User: What is this target? I have its sequence and that of a nanobody (VHH) to start from.
Target: MEDSFTKKLSEFDGFTNKKQVSVLYLVIIYSGGKIMSKYVVSSSLRNIGYQVGTQAGVHRFLIDEPVNLRGTDAGPNPVQYLLGAVNGCLAITAESVAKRQKLTLDKFDVRSVGNIARFEDGSSAVDHIKVTITFKADIEGQAKEDFLAETLKKCTVHKTLAPGVKFEFDFIQED
Starting nanobody: EVQLVESGGGVVQPGGSLRLSCVASRIIYGLILMAWYRQTPGNQRDWLATISNSGSTSYADSVKGRFTVSRDNAKNTVYLQMNSLRPEDTALYYCRDRVNDYWGQGTLVTVSS

Structure prediction before any mutation:
């Protein structure tokens, strides 16, 4: 369910068939040269501690808290899902960029550490995410620099969070 | 709207050294990947070096061993130390924020006797 898929559907003849997108409620709204897409996620608090049942399309998963925070430890907590979204977006974007640049990406592992800042009003936020990317590909020099820069530039989740969260990136290339 | 301002260019004799600075202001995100480029008249900008905000560096073959990129995150500043300068290094030097696609205005380096 990628933006390029949505774009090709808009080129498909008369696009009266655009409502036949298979699984997602994708609405193509042309506004100022942008193609708009929409994702829906629903969550419900369960009657078991802090367990939250969540559904995204046909996918179901559980959000919880650890026992020391009075949860049941039956799933990752919200901050861990946020970091997972960062990692997943980076990895998926890297594969997409590699394909466009005709590179074979043999390994792309992402590890994120998020720091929680606590404020005087009792609120908190993830204010810093340190990301370590370990990758294996037969690239060096300008090609490597372009691949890494494009990956960071095109990662939707990173771009979304960057105005409010400080990111630090460490890149480790394996032979 | 990040602003990047290069400085430290000037005229130097072959074999000499210069240190360029690139100061960033109005930073919205972080200066995650910063790079130096140079451009001679009639040519495209050539990549020289890149530095991440963790300090990871890479260099073009043409400048390896002669140029060193570094940064001071507290000052939002990236440096290019250029040693053993040659007439071929004469160019307009730019810094670039690779993630956000911002360029500085450039600083001129002239290597001549």
């Amino acid at each position: 369910m990628e933006d390029s898929f949505t774009k090709k559907l808009s080129e498909f003849d008369g696009f009266t068939n655009k409502k036949q997108v298979s699984v997602l409620y994708l609405v193509i709204i042309y506004s100022g040269g942008k193609i708009m897409s929409k994702y829906v996620v629903s969550s419900s608090l369960r009657n078991i501690g802090y367990q939250v049942g969540t559904q995204a399309g046909v996918h179901r998963f559980l959000i919880d808290e650890p026992v020391n925070l009075r949860g049941t430890d039956a799933g990752p907590n919200p901050v861990q899902y946020l970091l997972g979204a960062v990692n997943g977006c980076l990895a998926i974007t890297a594969e997409s960029v590699a394909k466009r640049q005709k590179l074979t990406l043999d390994k792309f592992d992402v590890r994120s550490v998020g720091n929680i800042a606590r404020f005087e009003d009792g609120s908190s936020a993830v204010d810093h995410i340190k990301v370590t990317i370990t990758f294996k590909a037969d690239i060096e020099g300008q090609a490597k620099e372009d691949f890494l820069a494009e990956t960071l530039k095109k990662c939707t989740v990173h771009k979304t969070l960057a105005p409010g969260v400080k990111f630090e990136f460490d890149f480790i290339q394996e032979d | 709207e990040v602003q990047l301002v290069e400085s430290g260019g000037g005229v130097v004799q072959p074999g000499g050294s210069l240190r360029l600075s690139c100061v960033a202001s109005r930073i919205i995100y972080g200066l995650i990947l910063m790079a130096w480029y140079r451009q001679t008249p009639g040519n495209q900008r050539d990549w020289l070096a890149t530095i991440s905000n963790s300090g990871s560096t890479s260099y073009a073959d043409s400048v390896k061993g002669r140029f060193t990129v570094s940064r001071d995150n507290a000052k939002n500043t990236v440096y290019l130390q250029m040693n053993s300068l040659r007439p071929e290094d004469t160019a307009l030097y730019y810094c670039r924020d690779r993630v956000n696609d911002y360029w500085g205005q450039g600083t001129l380096v002239t290597v001549s006797s």

Advisor: It is an OsmC family protein from Ligilactobacillus, and the sequence may be one domain of it. Members of this family are best known for helping bacteria detoxify organic peroxides. The structures and effects discussed here are likely, but unverified, predictions from a structural model.

User: Where on the target does the nanobody sit, and what does it use to hold on?

Advisor: The modelled site joins a helical face, running from Q142 to H158 with A162 nearby, to a strand, F167 to F171. The helical part mixes greasy residues (L148, A149, L152) with charged ones (K144, E145, D146, K153). The strand offers F167, F169 and F171 as well as backbone that can hydrogen-bond.

On the nanobody, CDR1 supplies Y29 against A162 and P163, I32 against F169, and L33 against L148, A149 and L152. In CDR2, T50 hydrogen-bonds to E145, S52 packs on F171, and the side chains of N53 and S54 hydrogen-bond to the strand's backbone. In CDR3, R98 and D101 form salt bridges with D146 and K153, while V99 packs on L152. Framework residue W47 covers G141, Q142 and E145. This starting design is the first template.

User: Take two CDR2 edits together, N53→R/S56→L. What happens?

Advisor: The variant is predicted to bind much worse, so the template stays. N53 hydrogen-bonds to the backbone of F167 and F169 and packs on E168, while S56 only grazes D170 and F171. With R53 and L56, the model finds no dependable placement, so there are no new contacts to compare. A plausible reason is that R is far larger than N and cannot simply take over its compact role beside the strand. The two edits are not separated.

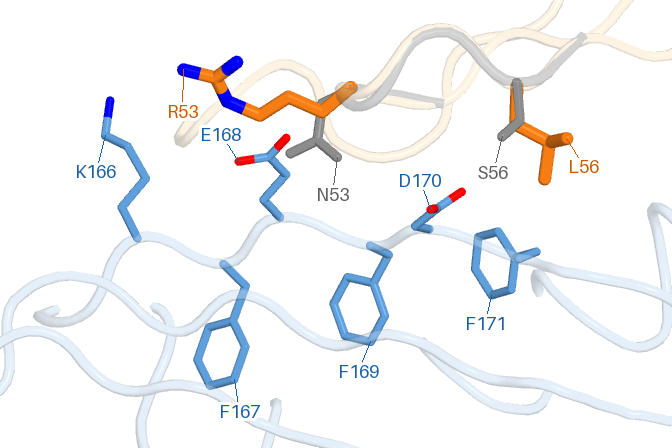
Close-up of N53→R/S56→L laid onto the earlier design's pose, with the old side chains gray, the new ones orange and target residues K166 to F171 blue. Here and below, any dashes link polar atoms that lie close in one sampled model; the text follows the consensus of the predictions, so the two can differ.

User: And I32→N/R98→K, one edit in CDR1 and one in CDR3?

Advisor: This pair is predicted to be strongly damaging, and the template is unchanged. I32 packs on F169; R98 pairs with D146 and packs on A149. The variant has no reliable modelled pose. K98 keeps the positive charge, but N32 puts a polar side chain where a greasy one met an aromatic ring, which may be part of the cost. The pair cannot show how much each edit contributes.

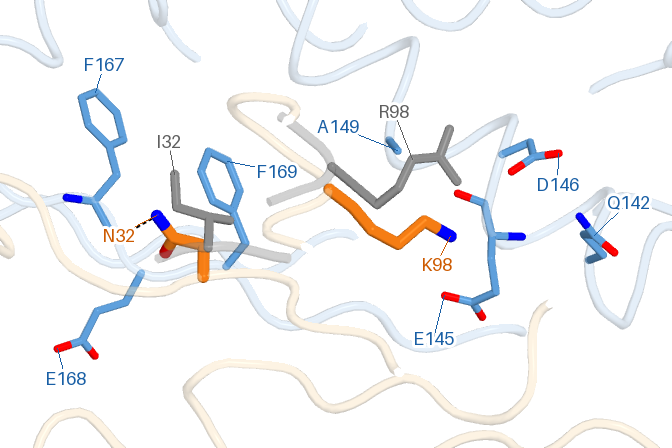
Close-up of I32→N/R98→K, with target residues Q142, E145, D146, A149 and F167 to F169.

User: What does T50→I in CDR2 do on its own?

Advisor: The modelled interface deteriorates, and T50 remains in the template. T50 packs on E145 and hydrogen-bonds to it. I50 has a side chain that cannot hydrogen-bond, and the model no longer places the nanobody with confidence. The likely problem is a purely greasy group facing a charged residue.

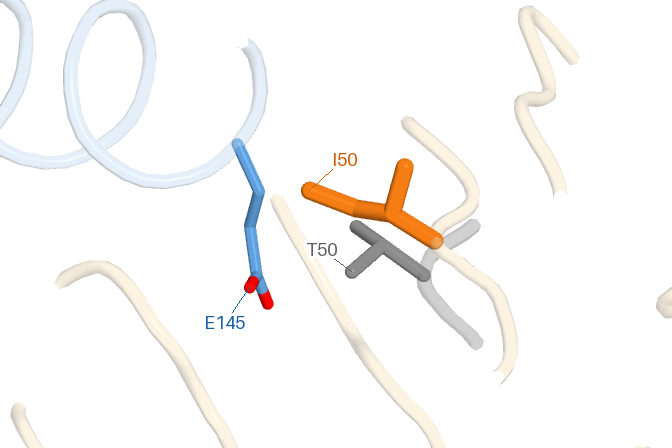
Close-up of T50→I beside target residue E145.

User: Then try a charged residue there, with a CDR3 edit: T50→R/D101→Q.

Advisor: Much worse binding is predicted, and neither edit is kept. T50 touches E145, and D101 forms a salt bridge with K153. Q101 is neutral, so it cannot keep that salt bridge. R50 might be expected to attract E145, yet no trustworthy pose emerges. The contacts therefore don't explain the size of the loss, or divide it between the edits.

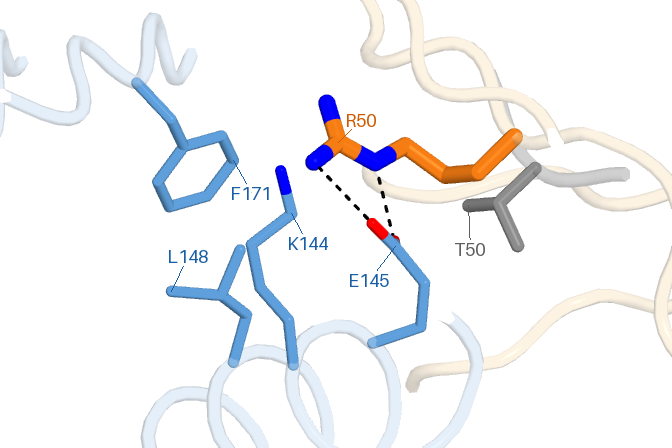
Close-up of T50→R, with target residues K144, E145, L148 and F171.

User: How about V99→F, a larger greasy residue in CDR3?

Advisor: It is predicted to be highly damaging, so V99 stays. V99 packs on L152 of the helical face. F99 is also hydrophobic, but the model cannot settle on a pose with it. Since this is a single edit, the loss belongs to F99, and its extra bulk is the probable cause.

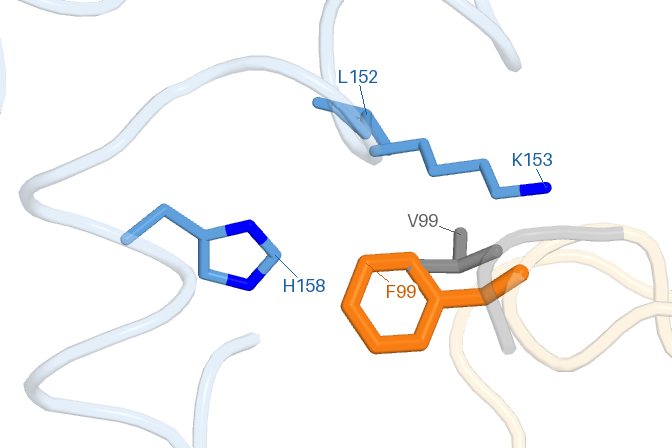
Close-up of V99→F, with target residues L152, K153 and H158.

User: Now I32→Y/A35→E, both in CDR1?

Advisor: The modelled interface deteriorates sharply, and the template does not change. I32 packs on F169, whereas A35 has no steady contact with the target. Y32 is bulkier and carries a polar hydroxyl, and E35 introduces a negative charge. Either could disturb the fit, but with no confident placement for the variant, the predictions don't say which matters more.

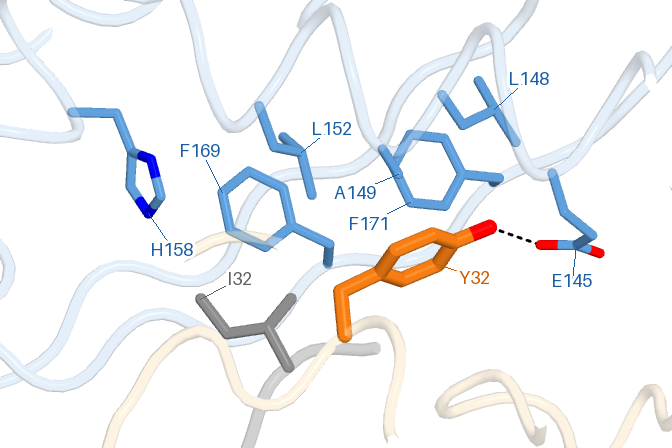
Close-up of I32→Y, with target residues E145, L148, A149, L152, H158, F169 and F171.

User: What if R98 in CDR3 becomes aromatic, R98→Y?

Advisor: This variant is predicted to bind much better, and Y98 joins the template. R98 had a salt bridge with D146 and packed on A149. Y98 packs on E145, D146 and A149, and hydrogen-bonds to D146. Around it, I28 gains packing on P163, Y29 on K159 and I32 on L152, although T50 loses its hydrogen bond to E145 and D101 its salt bridge with K153. Tyrosine probably suits this spot because it offers both an aromatic surface and a polar group. This is a single edit, so the gain is its own.

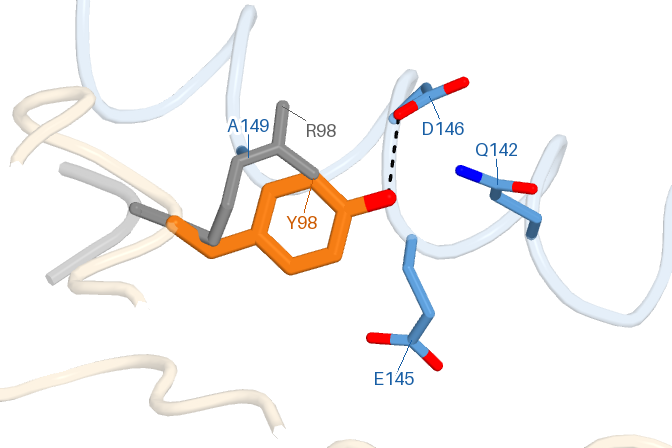
Close-up of R98→Y, with target residues Q142, E145, D146 and A149.

User: On that new template, what about N53→H/S58→F in CDR2?

Advisor: Far weaker binding is predicted, and both edits are dropped. N53 hydrogen-bonds to the backbone of F167 and F169 and packs on E168; S58 makes only light contact with G141, K144 and E145. The variant yields no convincing pose. Both replacements are bulkier, and F58 would bring a greasy ring close to charged K144 and E145, so a poor fit is plausible. Their separate effects are unknown.

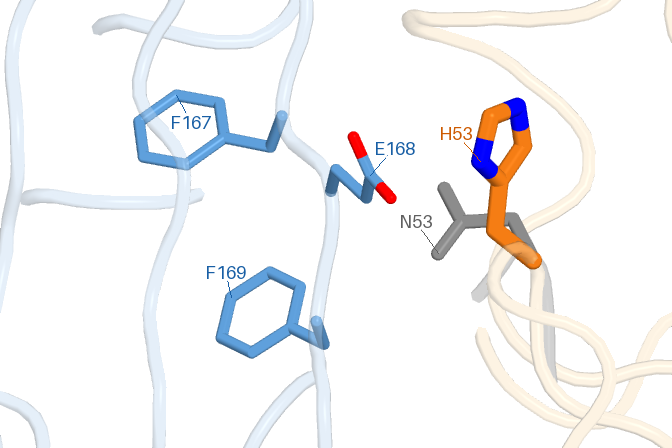
Close-up of N53→H laid onto the earlier design's pose, with target residues F167, E168 and F169.

User: I28→T/Y98→S, in CDR1 and CDR3?

Advisor: The pair is predicted to be tolerated, with binding about level, so the template is kept as it is. T28 loses I28's packing on P163, and S98 is left with only a faint touch on A149 in place of Y98's packing and its hydrogen bond to D146. Y29 also lets go of K159. In return, Y37 hydrogen-bonds to Q142 and S56 to the backbone of F171. Those new polar contacts may offset the losses.

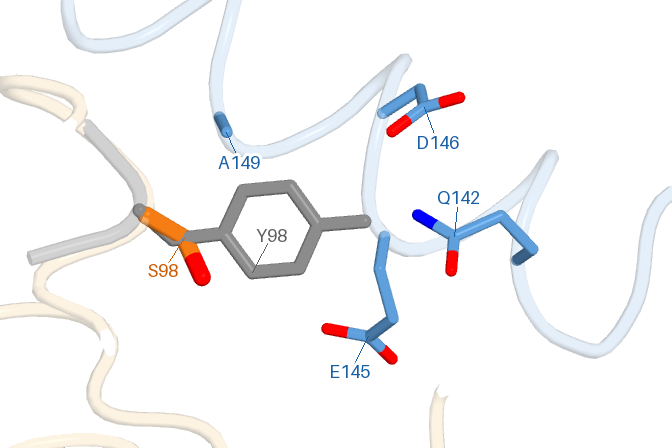
Close-up of Y98→S, with target residues Q142, E145, D146 and A149.

User: And Y29→D/I32→V in CDR1?

Advisor: Binding is predicted to be worse, and the template stands. Y29 packs on K159, A162 and P163; D29 turns to K166 instead, with a salt bridge. V32 keeps I32's packing on L152 and F169 but loses H158, and I28 comes away from P163. The new salt bridge evidently does not make up for the whole change, but the contacts don't single out a cause.

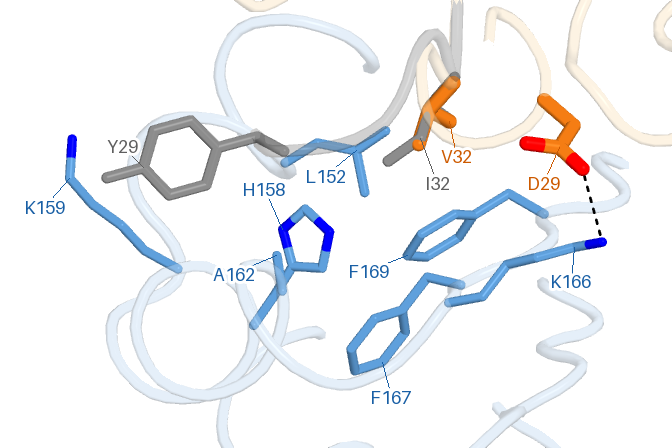
Close-up of Y29→D/I32→V, with target residues L152, H158, K159, A162, K166, F167 and F169.

User: What about I32→L/S54→G, spanning CDR1 and CDR2?

Advisor: The modelled interface improves, and both edits enter the template. L32 still packs on L152 and F169, though not on H158. G54 gives up S54's side-chain contacts with E168, D170 and the F169 backbone, but its own backbone now hydrogen-bonds with that of F169. S56 also gains packing on F171 and a hydrogen bond to its backbone, and Y37 gains one to Q142. I28, Y29 and L33 each lose a contact. The better engagement of the strand may explain the gain, which the two edits must share.

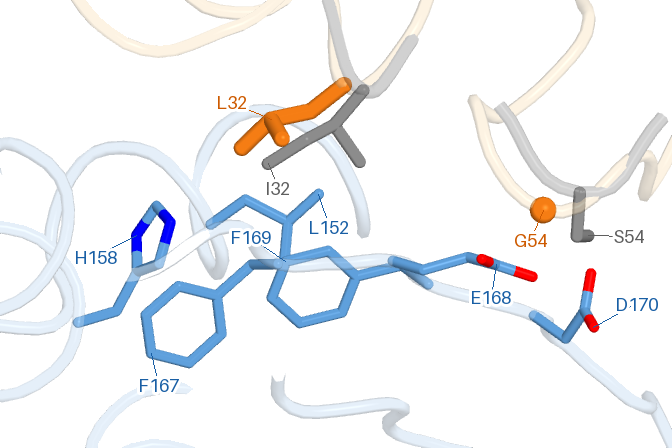
Close-up of I32→L/S54→G, with target residues L152, H158 and F167 to D170.

User: From there, L32→M/V99→P?

Advisor: This is predicted to be very damaging, and the template holds. M32 keeps the packing on L152 and F169 and adds H158. P99 still packs on A149 and K153 but loses L152. That makes P99 the likelier culprit, perhaps because proline is rigid and shaped differently from valine, but the edits were not tested apart.

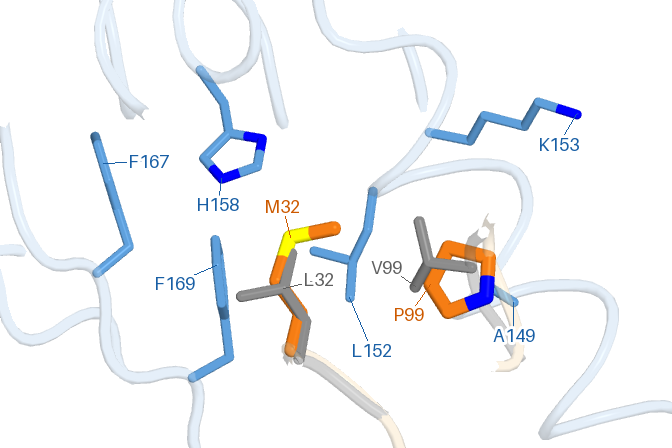
Close-up of L32→M/V99→P, with target residues A149, L152, K153, H158, F167 and F169.

User: Trimming two side chains, L33→V/S56→G?

Advisor: A large loss of binding is predicted, so L33 and S56 remain. L33 packs on L148 and A149; S56 hydrogen-bonds to D170 and to the backbone of F171, and packs on F171. V33 is shorter and G56 has no side chain to make those bonds, so both contact areas probably weaken. The model gives no firm pose to confirm it, or to apportion the loss.

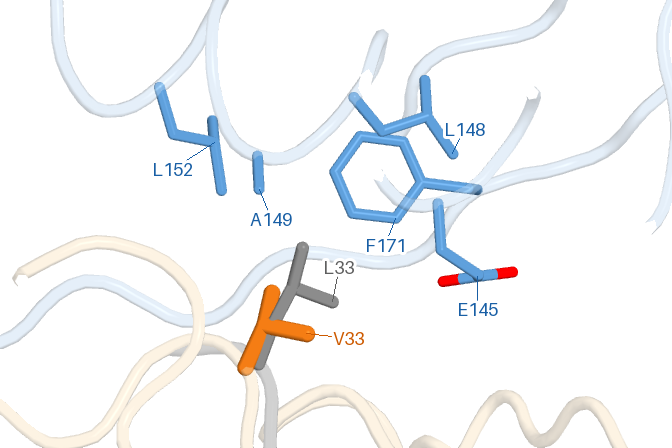
Close-up of L33→V, with target residues E145, L148, A149, L152 and F171.

User: I28→T again, this time with S58→N in CDR2?

Advisor: The pair is predicted to be advantageous, and the template takes up both edits. Position 28 has no steady contact before or after. S58 hydrogen-bonds to E145; N58 keeps that bond, packs on E145 and adds a hydrogen bond to the backbone of G141. N58's longer polar side chain is the more likely source of the gain, though T28 was not tested without it here.

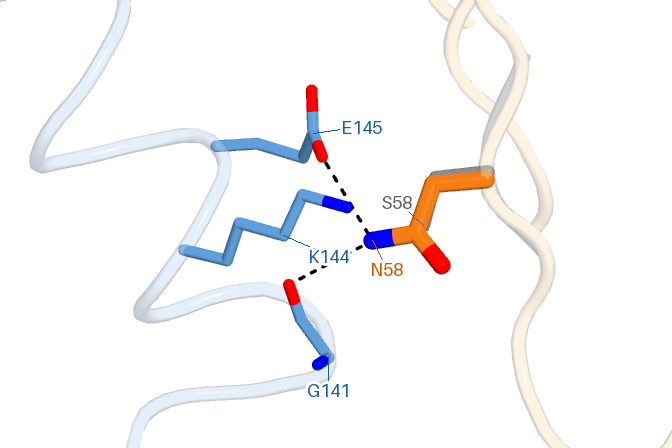
Close-up of S58→N, with target residues G141, K144 and E145.

User: Y29→N/A35→G, both in CDR1?

Advisor: It is predicted to bind worse, and the template is retained. N29 only brushes A162 and P163, where Y29 packs firmly. Position 35 touches nothing steadily in either version. Elsewhere, L33 loses L152, N58 loses the G141 backbone and Y98 loses its hydrogen bond to D146, while R96 gains a salt bridge with D146 and Y37 packs on Q142. The losses reach well beyond the edited positions, and this pair alone cannot assign them.

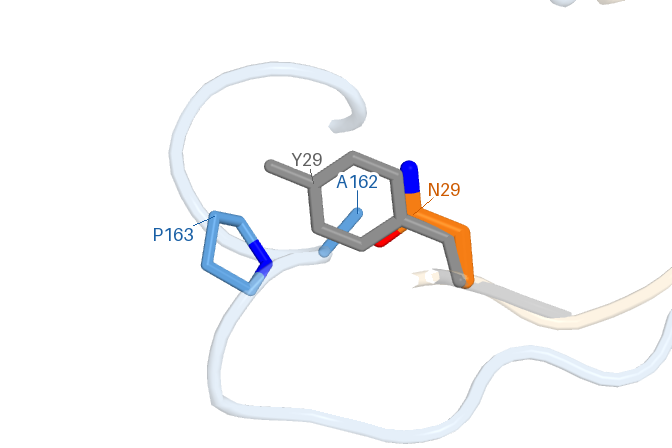
Close-up of Y29→N, with target residues A162 and P163.

User: And Y29→N by itself?

Advisor: It is predicted to be neutral, with binding about the same, and the template keeps Y29. N29 makes only slight contact with A162 and gives up the packing on P163, so that contact appears to add little. Set beside the previous variant, this points to A35→G, or its combination with N29, as the source of that loss. Glycine's extra backbone flexibility is one possible reason.

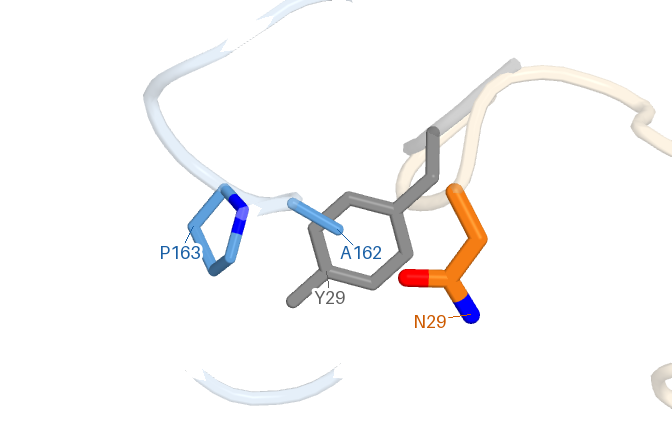
Close-up of Y29→N alone, with target residues A162 and P163.

User: Last, Y98→S/N100→G in CDR3?

Advisor: The modelled interface deteriorates, and neither edit is adopted. Y98 packs on E145, D146 and A149 and hydrogen-bonds to D146. S98 reaches only E145, by packing and a hydrogen bond. Position 100 has no steady contact in either version. N58 also loses its packing on E145 and its bond to the G141 backbone, while Y37 gains packing on Q142. Serine's smaller surface may contribute, but G100 could matter too.

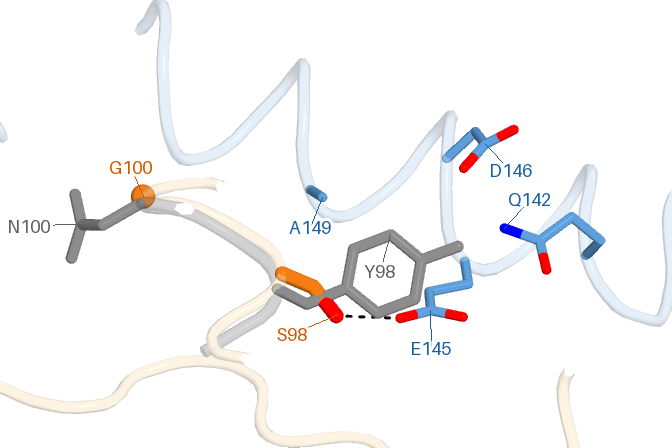
Close-up of Y98→S/N100→G, with target residues Q142, E145, D146 and A149.

User: Which design comes out on top?

Advisor: The template carrying I28→T, I32→L, S54→G, S58→N and R98→Y. It is predicted to bind much better than the starting design, with a confident modelled interface.
Best design: EVQLVESGGGVVQPGGSLRLSCVASRITYGLLLMAWYRQTPGNQRDWLATISNGGSTNYADSVKGRFTVSRDNAKNTVYLQMNSLRPEDTALYYCRDYVNDYWGQGTLVTVSS

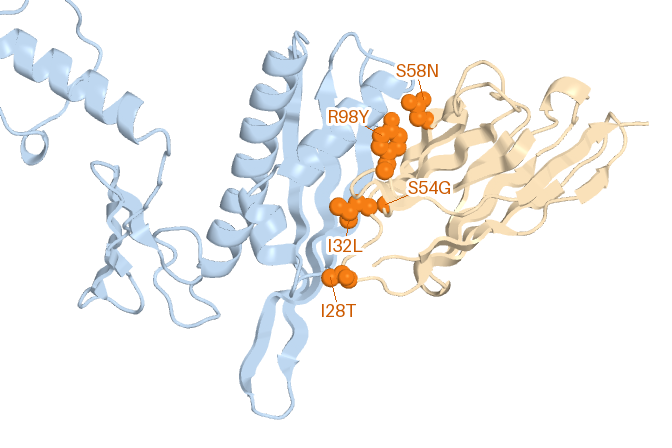
The whole final complex, with the target pale blue, the nanobody pale orange and the side chains that differ from the start shown as orange spheres.

User: So what does this target want from a binder?

Advisor: The predictions favor a greasy center ringed by compact polar contacts. Against the helical face, they favor V99 and L33. F99 alone is strongly damaging, while P99 and V33 fail only in pairs. Position 32 appears to want a mid-sized aliphatic side chain facing L152 and F169: L is in the best design, while N and Y occur in failed pairs.

At position 98, tyrosine beside E145, D146 and A149 is the clearest gain. Serine there is level in one pair and worse in another, so Y98 is favored rather than proven essential.

Along the strand, small or polar CDR2 residues look best. N53 and S56 use their side chains to hydrogen-bond to its backbone, and every variant that replaced either one is predicted to do much worse, though always with a second edit. G54 works through its own backbone, in a pair that improves. Near E145, T50 is preferred to I, and N58 probably helps by also reaching G141.

Position 29 is forgiving, since N is neutral there, and position 28 has no steady contact in the best design. A35 is better left alone even though it doesn't touch the target. Above all, the predictions advise against bulky replacements at N53 and V99, a greasy one at T50, and trusting a new salt bridge to rescue a variant: the one D29 makes with K166 comes in a pair that is predicted to bind worse.